Client: The target is the peptidoglycan-associated lipoprotein Pal from Acidithiobacillus: MPQNLRVHFAFNSGAMDAQAQQIATQNAQFMVAHPHVQVRLEGNTDDRGTQEYNLALGEQRAETVKQFLQSQGVSAARISTVSFGKDNPLCTTNDSACWARNRRVDFVYSGGYNG

The starting nanobody, numbered sequentially along its chain, is: QVQLVESGGGPVEAGGSLRLSCAASGRTSSLPFMAWFRQAPGKEREFLSVLSSRINFTSIADSVKGRFTMSRDPAKITVYLQMNGLKPEDTAVYYCAASRHGDYLKFLEPEFYSDWGQGTQVTVSS

A model of the two together, with the target as the first chain:
């Protein structure tokens, strides 16, 4: 299993930067090497917006990561997405460090452990 | 800065339709939100609709849902408000608004928007 299961995003952005692409590449390599592994990509935002908007932003973040994994050879059938918007925070303090931690997609694996 | 110009207003009979346009010019490359508001005489500005350029997102106020639709022409940085089933209570000045990136995404609030058009009058006769 990869060491890093999380990619981060800038404020109000669904785009992957170079660090996010590097982390997602490591996860794609793991999935290619373990063909029974499934992943759920969980999209998240900081709390600066309505939940309606943040659900859409979280979904775009998860979808962007999914498209990247597919470009690295992972079948779409092995990748699911969900968005929590701002309702699944890692922290709730009202500062830039906490906001940055929450702007993320988490990789949640299943299948490989049993197989 | 950003200049916004609304057009397409005018008189219309109840039950009729209008399409408003808002053309944006100037420094338009960083307008993450564009919105429509209206202001009836003696009332505060009322949020109608918002569209994001960053993601596939549009929201419309409950008071006009099913009758009004917001859309965009990305080639011209133009947004539209299609208004169907118009009623006398829709009589107002309609404003286009645009916002730059801020600390909070309070796009329902007029104070969130940094740039406003001059407005176009819509008058619905019964």
């Amino acid at each position: 299993m990869p060491q890093n299961l999380r990619v981060h995003f800038a404020f109000n952005s669904g785009a992957m930067d170079a660090q996010a692409q590097q982390i997602a590449t490591q996860n794609a390599q793991f999935m290619v090497a373990h063909p029974h592994v499934q992943v759920r990509l969980e999209g998240n935002t900081d709390d600066r917006g309505t939940q309606e908007y943040n659900l859409a932003l979280g979904e775009q973040r998860a979808e962007t990561v999914k498209q990247f994994l597919q470009s690295q050879g992972v079948s779409a059938a092995r990748i699911s997405t969900v968005s929590f918007g701002k309702d699944n925070p890692l922290c709730t303090t009202n500062d830039s460090a906490c906001w940055a931690r929450n702007r993320r997609v988490d990789f949640v694996y299943s299948g490989g452990y049993n197989g | 800065q950003v200049q916004l110009v609304e057009s397409g207003g005018g008189p219309v009979e109840a039950g009729g339709s209008l399409r408003l346009s808002c053309a944006a010019s100037g420094r338009t490359s960083s307008l993450p939100f564009m919105a429509w508001f209206r202001q009836a005489p003696g009332k505060e500005r009322e949020f109608l609709s918002v569209l994001s350029s960053r993601i596939n997102f549009t929201s419309i106020a409950d008071s006009v849902k099913g009758r009004f639709t917001m859309s965009r022409d990305p080639a011209k940085i133009t947004v539209y408000l299609q208004m169907n089933g118009l009623k006398p209570e829709d009589t107002a000045v309609y404003y286009c608004a645009a916002s730059r990136h801020g600390d909070y995404l309070k796009f329902l609030e007029p104070e969130f928007y940094s740039d406003w058009g001059q407005g176009t009058q819509v008058t619905v006769s019964s």

Consultant: All structures and outcomes here are computed predictions, which may not match real binding.

Client: The first round substitutes the nanobody's CDR2 arginine, which hydrogen-bonds to the backbone of Pal's Asn12. What does Arg54Phe do?

Consultant: It is predicted to be damaging, leaving no reliable binding pose. Phenylalanine's side chain cannot make that bond, and its rigid, hydrophobic ring may suit this polar spot poorly. The starting design remains the baseline, our best so far.

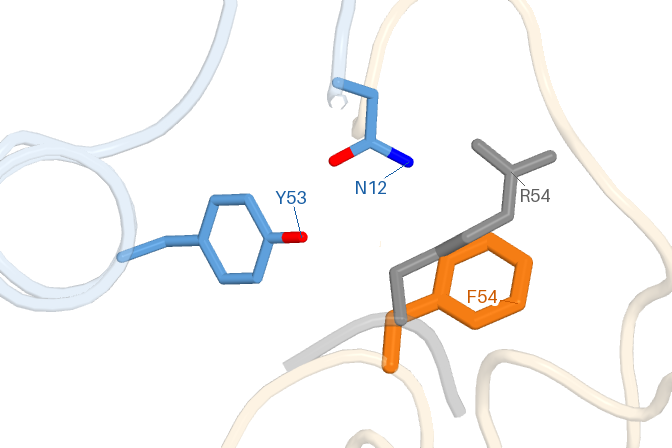
Arg54Phe is shown near Pal's Asn12 and Tyr53, with the old side chain gray, the new one orange and target residues blue. In every panel, a dashed line is a polar contact in that particular model; some don't hold up in repeat predictions, and the text doesn't count them.

Client: What about Gly102Tyr, Tyr104Leu and Leu105Ile in CDR3? Gly102 grazes Pal's Phe11, Tyr104 rests on its Arg48 and Trp99, and Leu105 lies against its Phe11, Arg48, Gly49 and Tyr53.

Consultant: Predicted binding is weaker, and the placement becomes uncertain. Losing glycine's flexibility or moving leucine's branch point could distort the loop, but the three effects cannot be separated. The baseline stays.

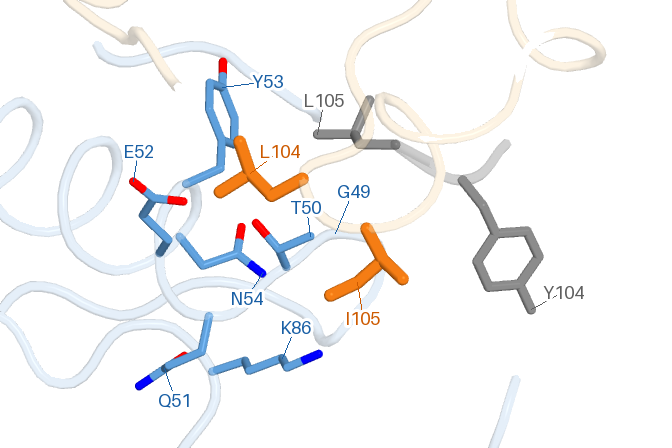
Leu105Ile and Tyr104Leu are overlaid on the baseline pose near Pal's Gly49, Thr50, Tyr53 and Lys86.

Client: Next come Phe33Met, Tyr104Asp and Phe107Gln. Phe33 in CDR1 contacts Pal's Tyr53, Tyr104 its Arg48 and Trp99, and Phe107 its Thr50 and Tyr53.

Consultant: The set is predicted to be damaging and is dropped. No convincing complex emerges, perhaps because removing three aromatic rings sacrifices too much packing surface.

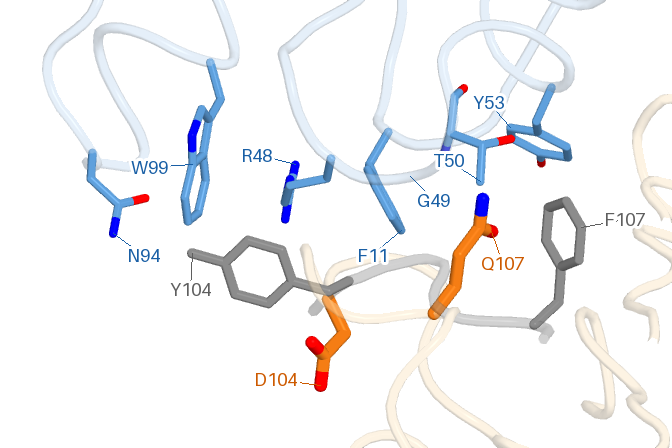
Tyr104Asp and Phe107Gln appear with Pal's Arg48, Thr50, Tyr53 and Trp99.

Client: And Ile55Leu, Leu105Phe and Phe107Met? Ile55 sits on Pal's helical Tyr53, Ala56, Leu57 and Gln60, and the other two also touch that tyrosine.

Consultant: Predicted binding is weaker, with no dependable pose, so the baseline holds. All three stay hydrophobic, which suggests that shape matters too.

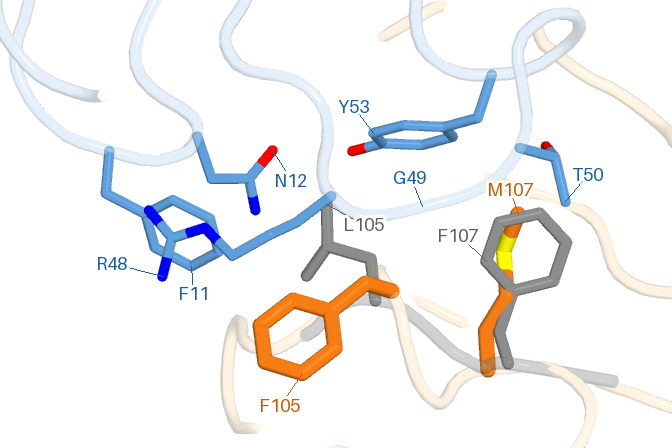
Leu105Phe and Phe107Met are drawn beside Pal's Phe11, Arg48, Thr50 and Tyr53.

Client: How do Phe57Leu, His101Tyr and Leu105Trp fare? Phe57 lies on Pal's Glu52 and Tyr53, while His101 and Leu105 share its Phe11.

Consultant: They are predicted to be damaging together and are set aside. The model cannot settle on a placement. Tryptophan may crowd the leucine's site, or the smaller residue at 57 may cover the helix less well.

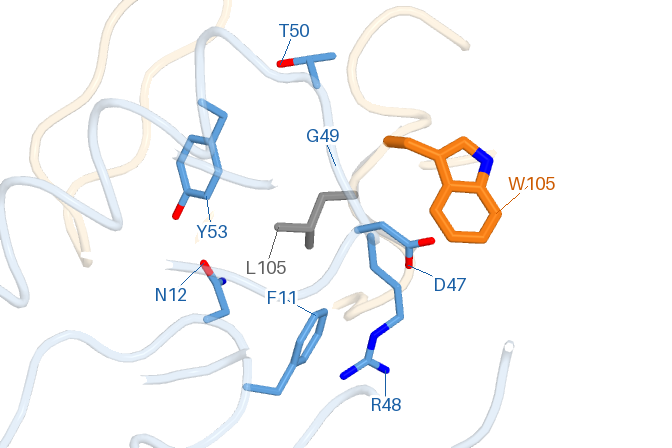
Leu105Trp is superimposed on the baseline pose among Pal's Phe11, Arg48, Gly49 and Tyr53.

Client: Consider Ser52Arg, Gly102Glu and Tyr104Arg. Ser52 and Gly102 only brush Pal's Tyr53 and Phe11, respectively, and Tyr104 leans on its Arg48 and Trp99.

Consultant: Predicted binding is weaker, without a trustworthy pose, and the baseline is unchanged. Two small residues become large and charged, and the new Arg104 might repel Pal's Arg48.

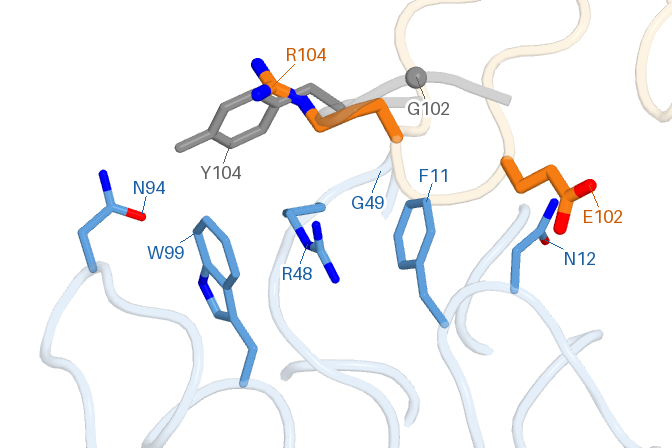
Tyr104Arg and Gly102Glu are laid over the baseline pose near Pal's Phe11, Arg48 and Trp99.

Client: What of Arg54Lys, Ser59Arg and Leu105Thr? Arg54 bonds to Pal's Asn12 backbone, Ser59 hydrogen-bonds to its Glu52, and Leu105 bridges its loops and Tyr53.

Consultant: This combination is predicted to be damaging and is discarded, with the pose unresolved. Arginine may be too long to replace serine's bond, and threonine offers less hydrophobic surface than leucine. No single substitution can be blamed.

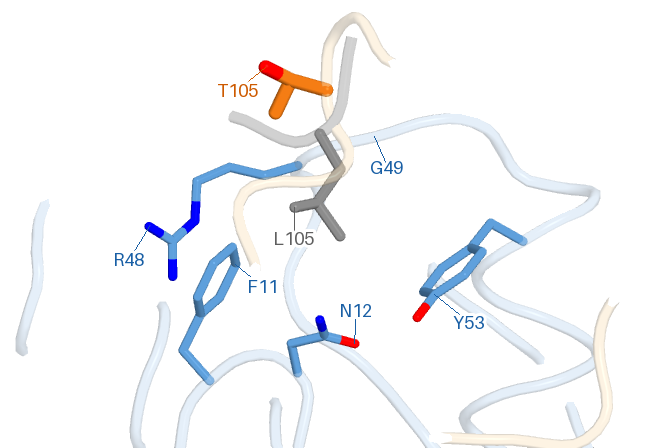
Leu105Thr is shown with Pal's Phe11, Arg48, Gly49 and Tyr53.

Client: Then there are Pro32Ala, Ser52Asn and Ile55Ala. Pro32 skims Pal's Asn12, Ser52 skims its Tyr53, and Ile55 covers the neighboring helix surface.

Consultant: Predicted binding is weaker and no clear pose forms, so we keep the baseline. Alanine plausibly falls short of the surface that isoleucine reaches.

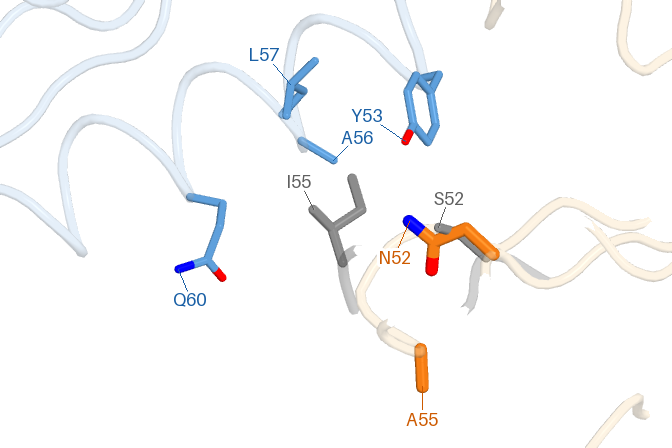
Ile55Ala and Ser52Asn are overlaid on the baseline pose by Pal's Tyr53, Ala56, Leu57 and Gln60.

Client: What happens with Phe33Met, Ile55Val and Leu105Tyr? All three original residues press against Pal's Tyr53.

Consultant: The trio is predicted to be damaging and is not kept. The docking is uncertain, possibly because the tyrosine's surroundings are reshaped from several sides at once.

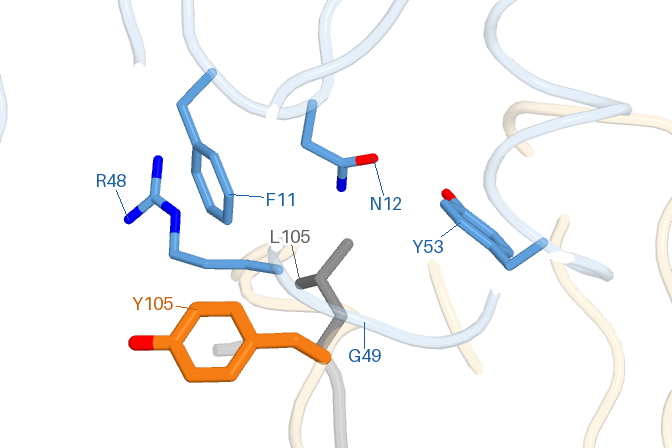
Leu105Tyr appears beside Pal's Phe11, Arg48, Gly49 and Tyr53.

Client: How about Arg54Ser alone, replacing the arginine bonded to Pal's Asn12 backbone?

Consultant: It is predicted to be tolerated, with about the same result, so the baseline stays. Ser54 merely brushes Pal's Tyr53 and Gln60. The nanobody's Gly102 backbone now bonds to Pal's Asn12, and Tyr104 shifts from Pal's Arg48 to Phe11 and Asn12. Asp103 loses its backbone bond to Pal's Arg48, and Leu105 leaves Pal's Tyr53. These gains and losses may cancel out.

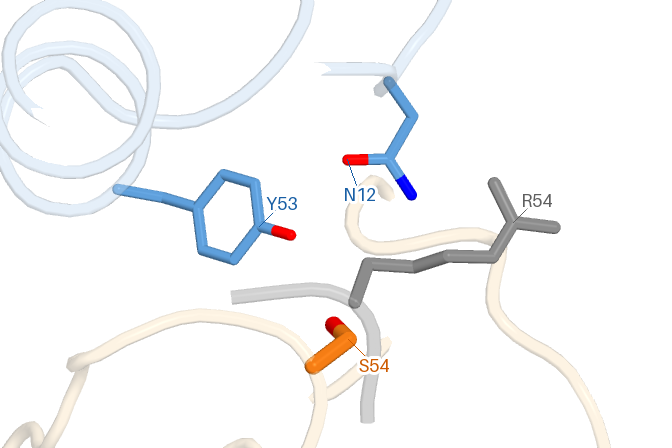
Arg54Ser is drawn near Pal's Asn12 and Tyr53.

Client: And Pro32Arg, Phe33Tyr and Phe107Met? Pro32 lightly touches Pal's Asn12, both phenylalanines meet its Tyr53, and Phe107 also meets its Thr50.

Consultant: Predicted binding is weaker, with no credible pose, and the baseline stands. Losing proline's rigidity or adding a hydroxyl at a packed position could contribute.

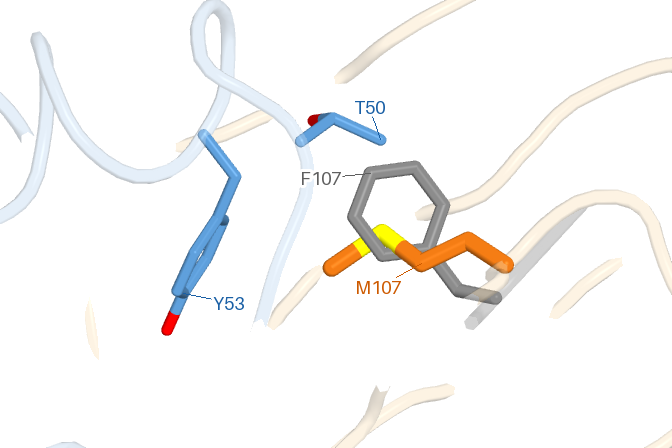
Phe107Met is superimposed on the baseline pose beside Pal's Thr50 and Tyr53.

Client: What does Arg54Asn do to the position that bonds to Pal's Asn12 backbone?

Consultant: It is predicted to be advantageous and becomes the baseline. Asn54 keeps that hydrogen bond. A short amide may make it with less loss of flexibility than arginine's long chain, though the contacts alone do not explain the gain.

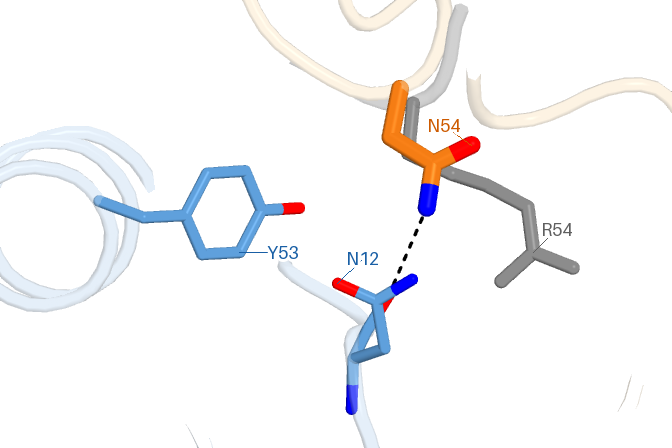
Arg54Asn is shown with Pal's Asn12 and Tyr53.

Client: Now take Asn56Pro in CDR2 with Lys106Gly and Phe107Ser in CDR3. Asn56 and Lys106 have no stable target contact, while Phe107 rests on Pal's Thr50 and Tyr53.

Consultant: Predicted binding is much stronger, and all three join the baseline. Their own contacts are light: Pro56 with Pal's Gln60, Gly106 with its Thr50 and Tyr53, and Ser107 with its Thr50.

Elsewhere, the nanobody's Asn54 nestles against Pal's Asn12. Tyr104 leaves Pal's Trp99 to lie on Gly49 and bond to its backbone, while Asp103 loses its backbone bond to Pal's Arg48. Smaller side chains may let CDR3 settle better, and proline may steady CDR2, but the credit belongs to the set.

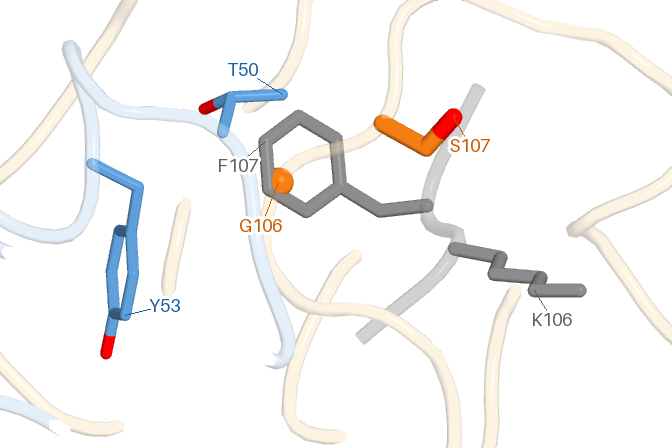
Phe107Ser and Lys106Gly appear beside Pal's Thr50 and Tyr53.

Client: What about Glu111Ser? This CDR3 glutamate has no lasting contact with Pal.

Consultant: It is predicted to be severely damaging, so Glu111 stays. Serine makes no steady contact either, yet the nanobody loses the hydrogen bonds from Asn54 to Pal's Tyr53 and from Tyr104 to Pal's Lys86. Leu105 also comes off Pal's Arg48. The glutamate may support the loop's shape or contribute a useful charge.

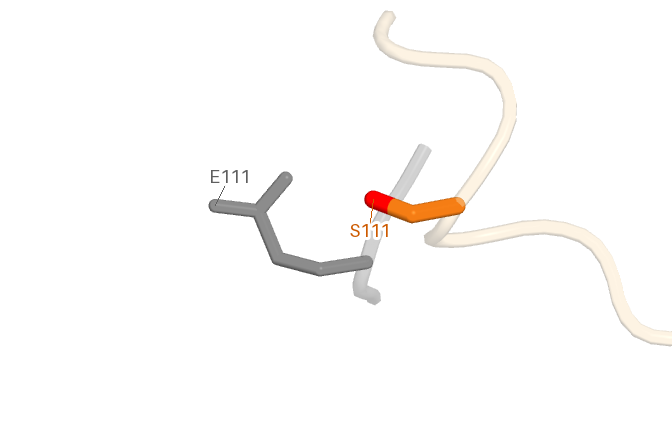
Glu111Ser is shown with no target residue close enough to draw.

Client: How do Leu31Ile, Asn54Lys and Leu108Pro fare? Leu31 has no stable target contact, Asn54 touches Pal's Asn12 and hydrogen-bonds to it and Tyr53, and Leu108 grazes Pal's Thr50.

Consultant: Predicted binding is stronger, and the set is carried forward. Ile31 stays off the target, and Pro108 still grazes Pal's Thr50. Lys54 lies against Pal's Asn12 without those hydrogen bonds, while the nanobody's Ser52 gains one to Pal's Tyr53. Proline might stiffen CDR3, but no substitution is isolated. Lysine at 54 also appeared in a damaging set, so its companions seem to matter.

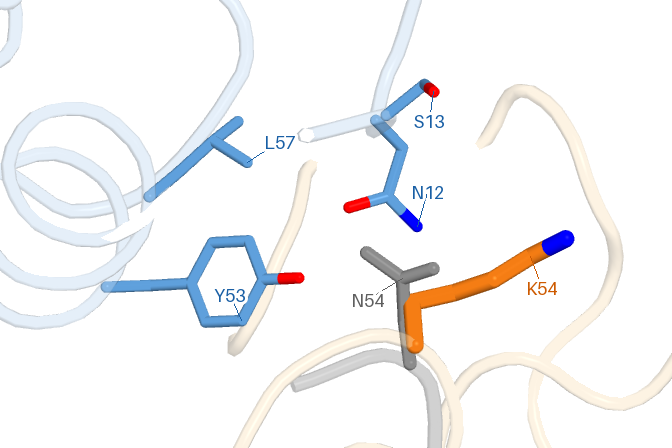
Asn54Lys is drawn near Pal's Asn12, Ser13, Tyr53 and Leu57.

Client: Which design is best overall?

Consultant: That one, with a confidently modelled interface and much stronger predicted binding than the start. It carries Leu31Ile, Arg54Lys, Asn56Pro, Lys106Gly, Phe107Ser and Leu108Pro: QVQLVESGGGPVEAGGSLRLSCAASGRTSSIPFMAWFRQAPGKEREFLSVLSSKIPFTSIADSVKGRFTMSRDPAKITVYLQMNGLKPEDTAVYYCAASRHGDYLGSPEPEFYSDWGQGTQVTVSS

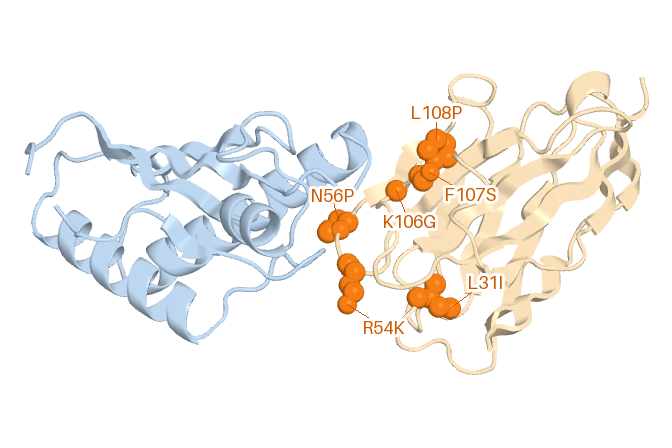
The whole final complex shows Pal in pale blue and the nanobody in pale orange, with side chains that differ from the start as orange spheres.

Client: So what does Pal want from a binder?

Consultant: The predictions favor surrounding Pal's Tyr53 with the nanobody's aromatic Phe33 and Phe57, aliphatic Ile55 and Leu105, and hydrogen-bonding Ser52. Ile55 extends along the target helix, and Ser59 supplies a small hydroxyl for Pal's Glu52.

On Pal's loops, they favor a tyrosine at nanobody position 104, covering the target's Arg48 to Thr50 and bonding to its Gly49 backbone and Lys86. Leu105 adds packing on Pal's Phe11, Asn12 and Arg48, plus backbone bonds to its Arg48 and Thr50. Position 54 suits a polar or charged side chain beside Pal's Asn12. Prolines at 56 and 108 and small residues at 106 and 107 do well in the combinations tried.

The predictions argue against phenylalanine at 54 and against trading Glu111 for serine, even though it lies off the interface. They also discourage replacing Phe33, Ile55, Tyr104 or Leu105, though that evidence comes only from grouped substitutions.